The target was a DUF4019 domain-containing protein from Xanthomonadaceae. Its site spanned a sheet, an exposed strand edge and the neighbouring helices and loops, with hydrophobic patches bordered by charged side chains.

Target sequence: MKCFLLTMAIGLLSTTALAQAPVQAQRPAPAAQQAAARDVDPNTLANTALQLLQAIDRDQAGALWDASSNVTKRSAKREDFVAYVGRTRKPLGTAGSRSWIGVRREVVGNGAPLPPGLYASIEFSSQFQGKRAAKELISLRQDEDGLWRFSGYVIQ

Starting minibinder, 64 residues: MSEKDFPNPIFYYLYKRFRQKKPTPNSQYVEKEEAKKNVEKYGGHPATEEETREIFSPVLDAIE

The predicted pose of the binder on its target:
Amino acid sequence: MKCFLLTMAIGLLSTTALAQAPVQAQRPAPAAQQAAARDVDPNTLANTALQLLQAIDRDQAGALWDASSNVTKRSAKREDFVAYVGRTRKPLGTAGSRSWIGVRREVVGNGAPLPPGLYASIEFSSQFQGKRAAKELISLRQDEDGLWRFSGYVIQ
Amino acid sequence: MSEKDFPNPIFYYLYKRFRQKKPTPNSQYVEKEEAKKNVEKYGGHPATEEETREIFSPVLDAIE
Repeated sequence: MKCFLLTMAIGLLSTTALAQAPVQAQRPAPAAQQAAARDVDPNTLANTALQLLQAIDRDQAGALWDASSNVTKRSAKREDFVAYVGRTRKPLGTAGSRSWIGVRREVVGNGAPLPPGLYASIEFSSQFQGKRAAKELISLRQDEDGLWRFSGYVIQ
Repeated sequence: MSEKDFPNPIFYYLYKRFRQKKPTPNSQYVEKEEAKKNVEKYGGHPATEEETREIFSPVLDAIE
């Protein structure tokens, strides 16, 4: 005959106050995050955006979407983005030259139709298969971890 | 183009803002020629290659 139920009370007093209190005060602002906020110049943004356009050229639109900001992922589906690229960019064929035209950086506050945050948009004048021309726009968002993520692509 | 032509409302909003050229208190627009002048004469402190890779690592690592 054996029995044993061990009905234990929930002993769960975590000594809370101690583990976390002072740690934030010891971190100097990370140099990379401050450098990102201050040192991300228009040429750096444009050169990065060009690499993302080249990834789209290599059929990596899905991978680019998977690396996007969480706010971007919540606003549409991966399959819808890949389909958009497939119907708008892919029929234009091989990319030729691209020349960026401008960079807009914007701090989006409350009340806009977008989540608040720092956004950058880079526009290109792009040539495809001979004489076809289009404008391409890459958008990036600096997320709360200080890192920049893909947040949009348009071609017209 | 209407909002439904875009796969993401973020794309649509930023596209409209970029095209409308409206002044906003919290935005900066720089054309390529102006950015080139700034680098040649009073260029800001551009990110180093290492800082660039760290700052954009989520997308750059994904498309390698």

All structures and effects on binding described here were inferred by computation, and none was measured.

The binder's first helix lay across the sheet, its short strand paired with target Val103 and Arg105, and its third helix rested near target Leu52 and Trp148. Each variant was built on the template, meaning the best design up to that point.

## Variant 1

Replacing binder proline 7 with lysine, serine 27 with aspartate and glutamate 31 with glutamine was expected to reduce affinity. Ser27 had hydrogen-bonded to target Arg104. Asp27 formed a salt bridge there but also sat near target Glu106, so repulsion may have outweighed the gain. Lys7 touched target Asp80 in place of Tyr84, and Gln31 stayed peripheral. The starting design remained the template.

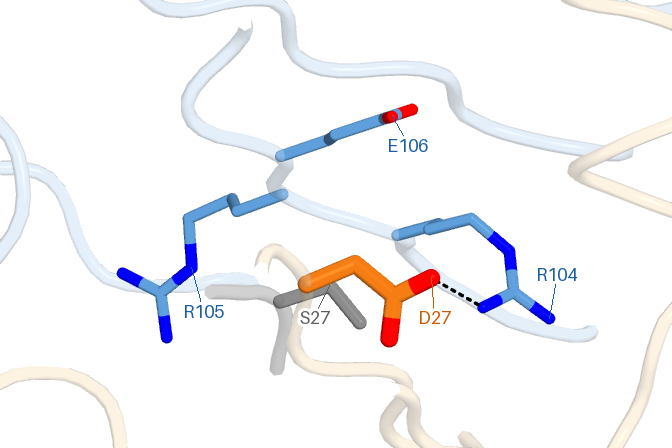
Serine 27 to aspartate, with the old side chain gray, the new one orange, and target Arg104, Arg105 and Glu106 blue. Dashes in these pictures mark polar contacts in a single prediction; the text goes by what most predictions agree on, which may be fewer bonds.

## Variant 2

Leucine 14 to aspartate with valine 30 to proline came out far behind in the prediction. The binder could not be placed reliably, leaving only the old contacts as clues. Leu14, in the first helix, had nestled against target Leu114, Tyr119 and Ser139, where burying a charge would probably be costly. Val30 had shared a backbone hydrogen bond with target Val103, and proline lacks the amide hydrogen used in strand pairing.

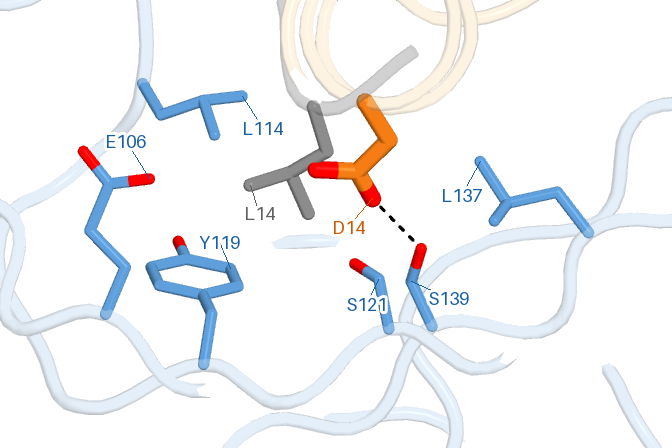
Leucine 14 to aspartate, shown with target Leu114, Tyr119, Leu137 and Ser139.

## Variant 3

Phenylalanine 18 to leucine, alanine 35 to leucine and threonine 52 to aspartate together lowered the expected affinity. From the first helix, Phe18 had covered target Arg104, Ser121, Glu123 and Leu137, whereas Leu18 reached only Leu137. That lost coverage was a plausible cause, since Leu35 retained its contacts and Asp52 added a hydrogen bond to target Thr44.

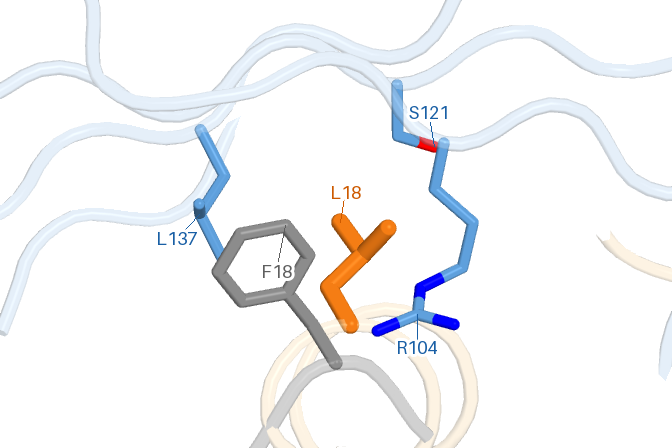
Phenylalanine 18 to leucine near target Arg104, Ser121 and Leu137, with the old binder overlaid on the new pose.

## Variant 4

Glutamate 31 to threonine and histidine 45 to glycine left the prediction about level, and neither was kept. Both positions, in the strand and a loop respectively, only grazed the target before and after, which probably explained the tolerance.

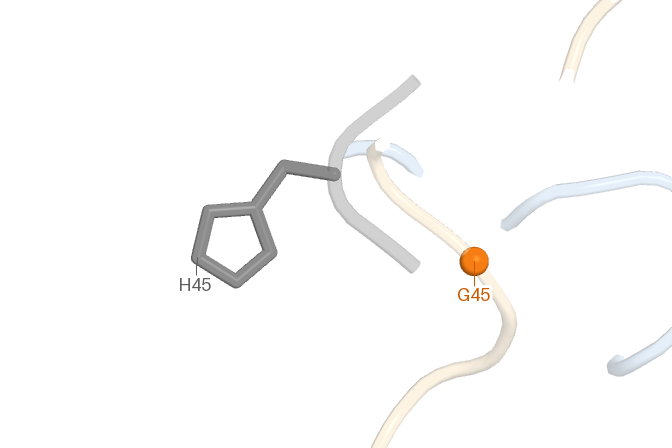
Histidine 45 to glycine, with the old binder overlaid on the new pose and no target residue near enough to draw.

## Variant 5

Changing tyrosine 29 to glutamate and glutamate 51 to phenylalanine put the design behind in the prediction. Tyr29 had lain over target Gly102, Val103 and Arg104, but Glu29 found no lasting partner, and binder Lys32 lost its backbone bond to target Ile101. A ring may suit the flat surface that a glycine leaves exposed. In the third helix, Phe51 gained contact with target Ala36 and Ala37, apparently without making up the difference.

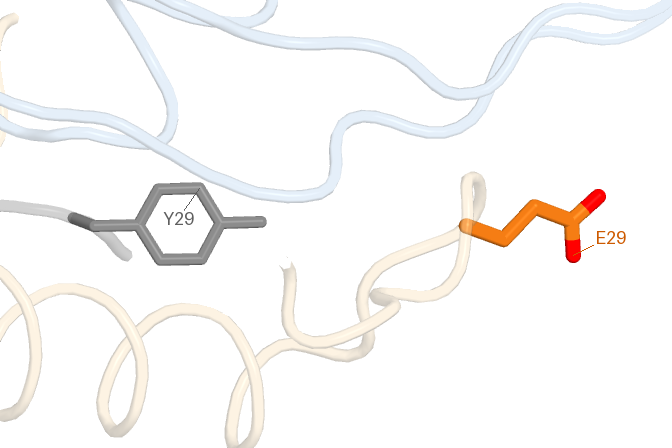
Tyrosine 29 to glutamate, with the old binder superimposed on the new pose and no target residue within drawing range.

## Variant 6

Aspartate 5 to leucine plus arginine 17 to aspartate was expected to reduce affinity. Arg17, in the first helix, had formed a salt bridge with target Glu106. Asp17 paired with target Arg104 instead, while placing its negative charge near Glu106. The resemblance to Asp27 suggested that acids were poorly suited to this spot. Position 5 stayed at the fringe of the interface.

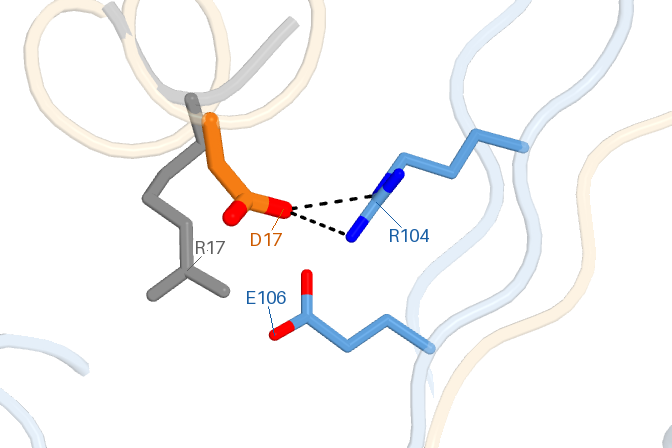
Arginine 17 to aspartate beside target Arg104 and Glu106.

## Variant 7

The prediction placed tyrosine 29 to phenylalanine with alanine 35 to arginine far behind the template. The binder shifted, losing backbone bonds to target Arg105 and Val107, and Phe29 moved onto target Ala46 and Trp100. Ala35, in the second helix, had fitted against target Pro42 and Trp100, while Arg35 merely brushed Asn43. Arginine may have been too bulky there, though the loss of the tyrosine hydroxyl was not tested separately.

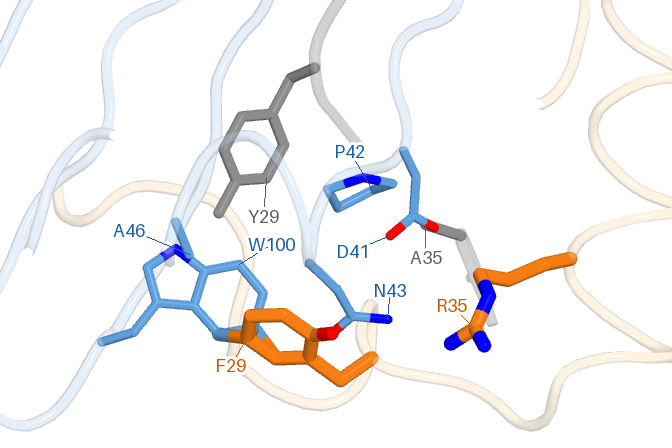
Tyrosine 29 to phenylalanine and alanine 35 to arginine near target Pro42, Asn43, Ala46 and Trp100, with the old binder overlaid on the new pose.

## Variant 8

Valine 30 to leucine, glutamate 31 to aspartate and glutamate 51 to arginine made little difference to expected affinity and were not retained. Leu30 preserved the backbone bond to target Val103 but lost contact with Pro42. Arg51 gained a salt bridge to target Asp39, and Asp31 remained marginal. The gains and losses may have cancelled.

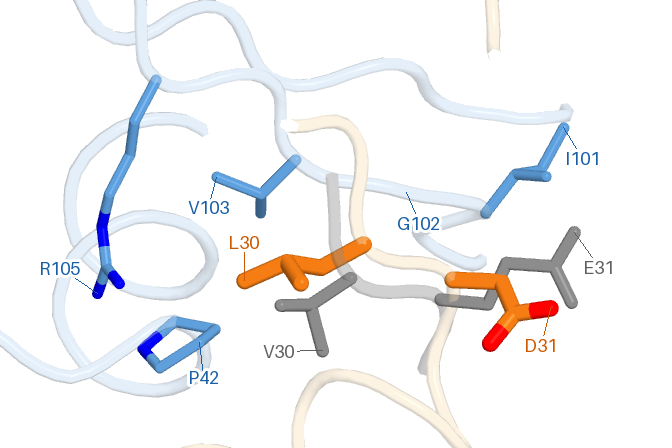
Valine 30 to leucine and glutamate 31 to aspartate, with target Pro42, Ile101, Gly102 and Val103.

## Variant 9

Methionine 1 to isoleucine, phenylalanine 18 to tyrosine and glutamate 31 to threonine came out roughly even in the prediction, so the template stood. Unlike leucine, Tyr18 covered the same patch as phenylalanine, suggesting that the ring mattered. Its added hydrogen bond to target Glu123 and the packing of Ile1 against target Gln156 brought no evident net benefit.

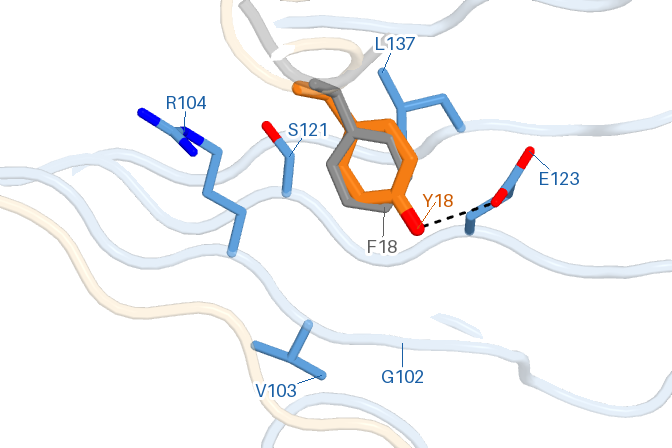
Phenylalanine 18 to tyrosine among target Arg104, Ser121, Glu123 and Leu137.

## Variant 10

Tyrosine 15 to arginine, glutamine 28 to glutamate and histidine 45 to arginine were together expected to enhance affinity, and all entered the template. In the strand, Glu28 kept the backbone bond to target Arg105 and turned a side-chain hydrogen bond with it into a salt bridge. In the first helix, Arg15 held on to target Val154 and Gln156 and added a salt bridge to Glu123. Arg45 hardly met the target, although nearby binder Ala47 gained hydrogen bonds to target Asp41 and Thr44. Better charge matching was a likely contributor, but no replacement was isolated.

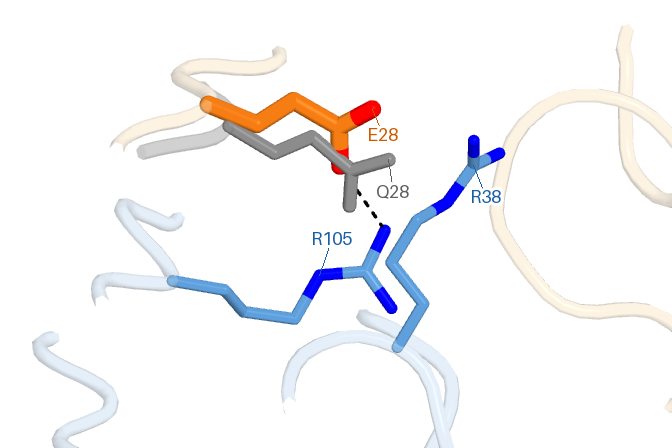
Glutamine 28 to glutamate, with target Arg38 and Arg105.

## Variant 11

Asparagine 8 to leucine, isoleucine 10 to phenylalanine and arginine 15 back to tyrosine came out ahead in the prediction and became the template. Ile10, in the first helix, had touched target Ser75, Leu114 and Pro115. Phe10 also reached Val71, Thr72 and Ser151, probably filling that space better. Leu8 exchanged a hydrogen bond to target Ser75 for hydrophobic contact with Phe81.

Tyr15 gave up the salt bridge to target Glu123, which binder Arg19 took over, and gained contact with target Leu137. Arginine at position 15 therefore appeared dispensable.

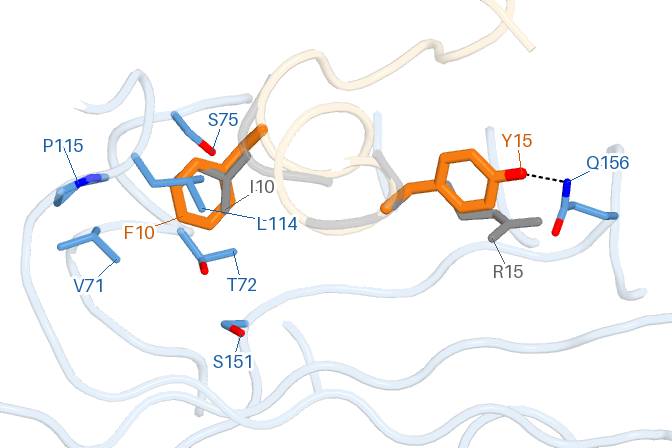
Isoleucine 10 to phenylalanine and arginine 15 to tyrosine, with target Val71, Thr72, Ser75, Leu114, Pro115, Ser151 and Gln156.

## Variant 12

Expected affinity rose with phenylalanine 6 to leucine and tyrosine 13 to methionine, and both were carried forward. Met13 lay against target Pro113 and Leu114, as tyrosine had. In the opening loop, Leu6 let go of target Val154 and binder Pro7 took it up, while binder Phe11 gained target Thr72 and Phe150. The first helix may have settled differently, but other contacts were lost, and the changes did not clearly explain the gain.

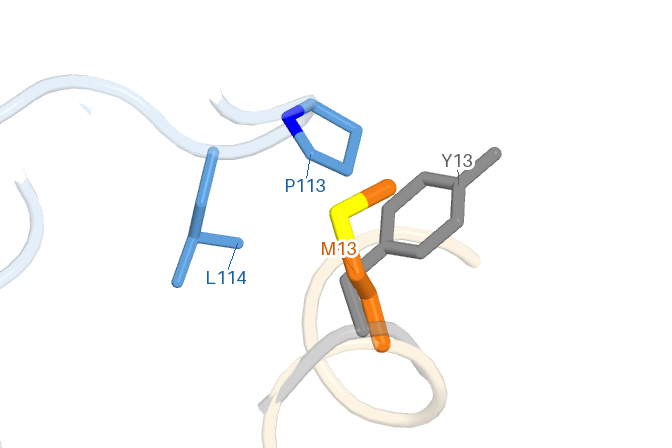
Tyrosine 13 to methionine beside target Pro113 and Leu114.

## Variant 13

Leucine 8 to isoleucine with leucine 60 to phenylalanine was about neutral in the prediction and was not adopted. Ile8 met target Asp80 and Phe81 just as leucine had. In the third helix, Phe60 kept target Gln51 and added Thr48, but binder Val59 and Ile63 lost some packing, perhaps offsetting the larger ring.

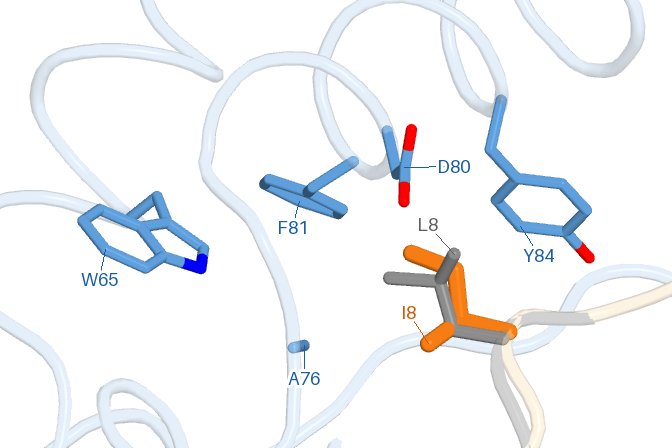
Leucine 8 to isoleucine near target Trp65, Ala76, Asp80, Phe81 and Tyr84.

## Variant 14

The variant combining phenylalanine 11 to serine, asparagine 26 to tryptophan and proline 46 to histidine fell behind in the prediction. Phe11 had occupied an aromatic pocket that included target Trp65, Phe81, Phe150 and Tyr153. Ser11 touched only Gly152 and hydrogen-bonded to the Tyr153 backbone, so an underfilled pocket was the likeliest cause. In the loops, Trp26 preserved the backbone bond to target Val107, and His46 stayed peripheral.

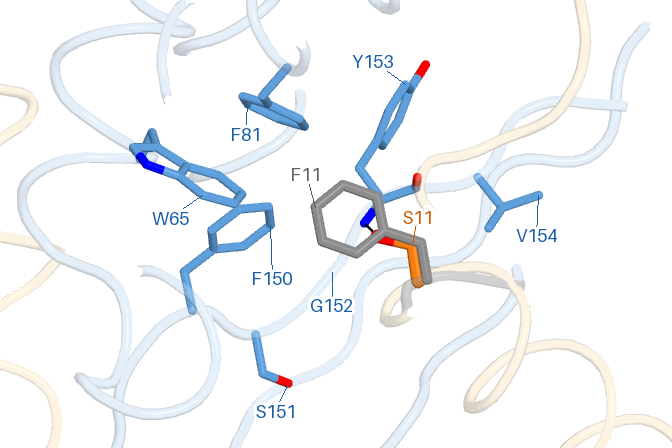
Phenylalanine 11 to serine among target Trp65, Phe81, Phe150, Gly152 and Tyr153.

## Variant 15

Phenylalanine 10 to threonine, asparagine 26 to isoleucine and lysine 32 to tyrosine were expected to reduce affinity sharply. Thr10 made no persistent contact where the ring had bridged the target's Val71 helix and Leu114 loop, and binder Leu14 lost target Ser139 and Ser151. Ile26 and Tyr32 maintained their backbone bonds, which pointed to position 10 without proving it responsible.

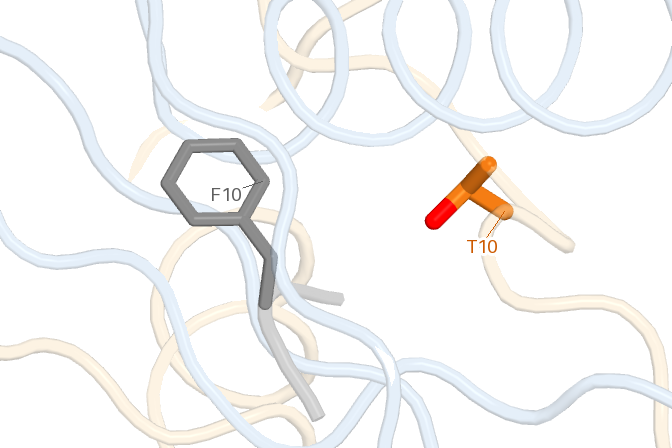
Phenylalanine 10 to threonine, with the old binder overlaid on the new pose and no target residue close enough to show.

## Variant 16

Methionine 13 to tryptophan, proline 46 to threonine and isoleucine 63 to valine came out behind in the prediction. At the end of the third helix, Ile63 had touched target Leu52 and Ala55 and made backbone hydrogen bonds to Arg58 and Gln60. The shorter Val63 kept Ala55 and gained Leu64 but lost the rest, possibly loosening that end. Trp13 had the same partners as methionine, though binder Phe11 and Leu14 lost some packing, so its bulk may also have counted. Thr46 remained marginal.

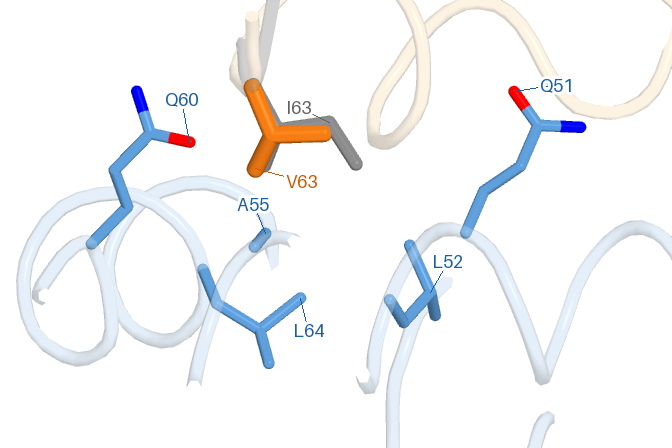
Isoleucine 63 to valine near target Gln51, Leu52, Ala55, Gln60 and Leu64.

## The final design and the target's preferences

Variant 12 was the best design overall, far ahead of the start in the prediction and with a confidently modelled interface. It carried phenylalanine 6 to leucine, asparagine 8 to leucine, isoleucine 10 to phenylalanine, tyrosine 13 to methionine, glutamine 28 to glutamate and histidine 45 to arginine.

Final sequence: MSEKDLPLPFFYMLYKRFRQKKPTPNSEYVEKEEAKKNVEKYGGRPATEEETREIFSPVLDAIE

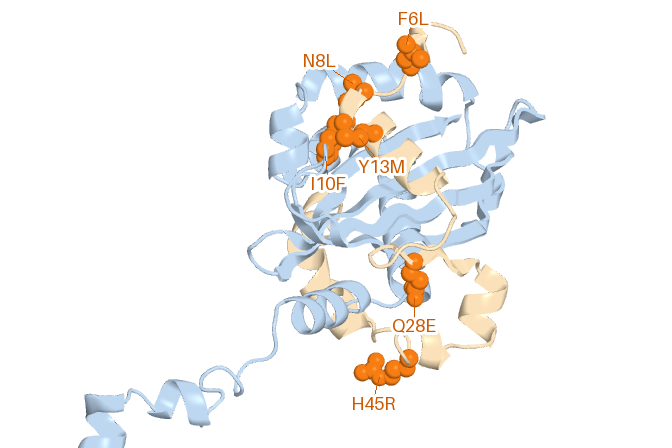
The final complex, with the target pale blue, the binder pale orange and side chains that differ from the start as orange spheres.

Because replacements came in groups, preferences at single positions remained inferences. The predictions favored a broad hydrophobic face on the binder's first helix, with phenylalanine at 10 and 11, leucine at 14 and phenylalanine or tyrosine at 18. Leucine or isoleucine at 8 and methionine at 13 suited its edges. Along the strand, they favored intact backbone pairing at 28 and 30 and tyrosine at 29, with a small residue nearby at 35. Charges did best when matched locally, as with binder Arg17 against target Glu106 and binder Glu28 against target Arg105. On the third helix, isoleucine appeared preferable to valine at 63, while Ile55, Phe56 and Val59 supplied hydrophobic contacts that were never varied.

The predictions argued against acids at binder positions 17 and 27 beside target Glu106, a charge at 14, proline at 30, bulk at 35, and small or polar non-aromatic substitutes for the rings at 10, 11, 18 and 29.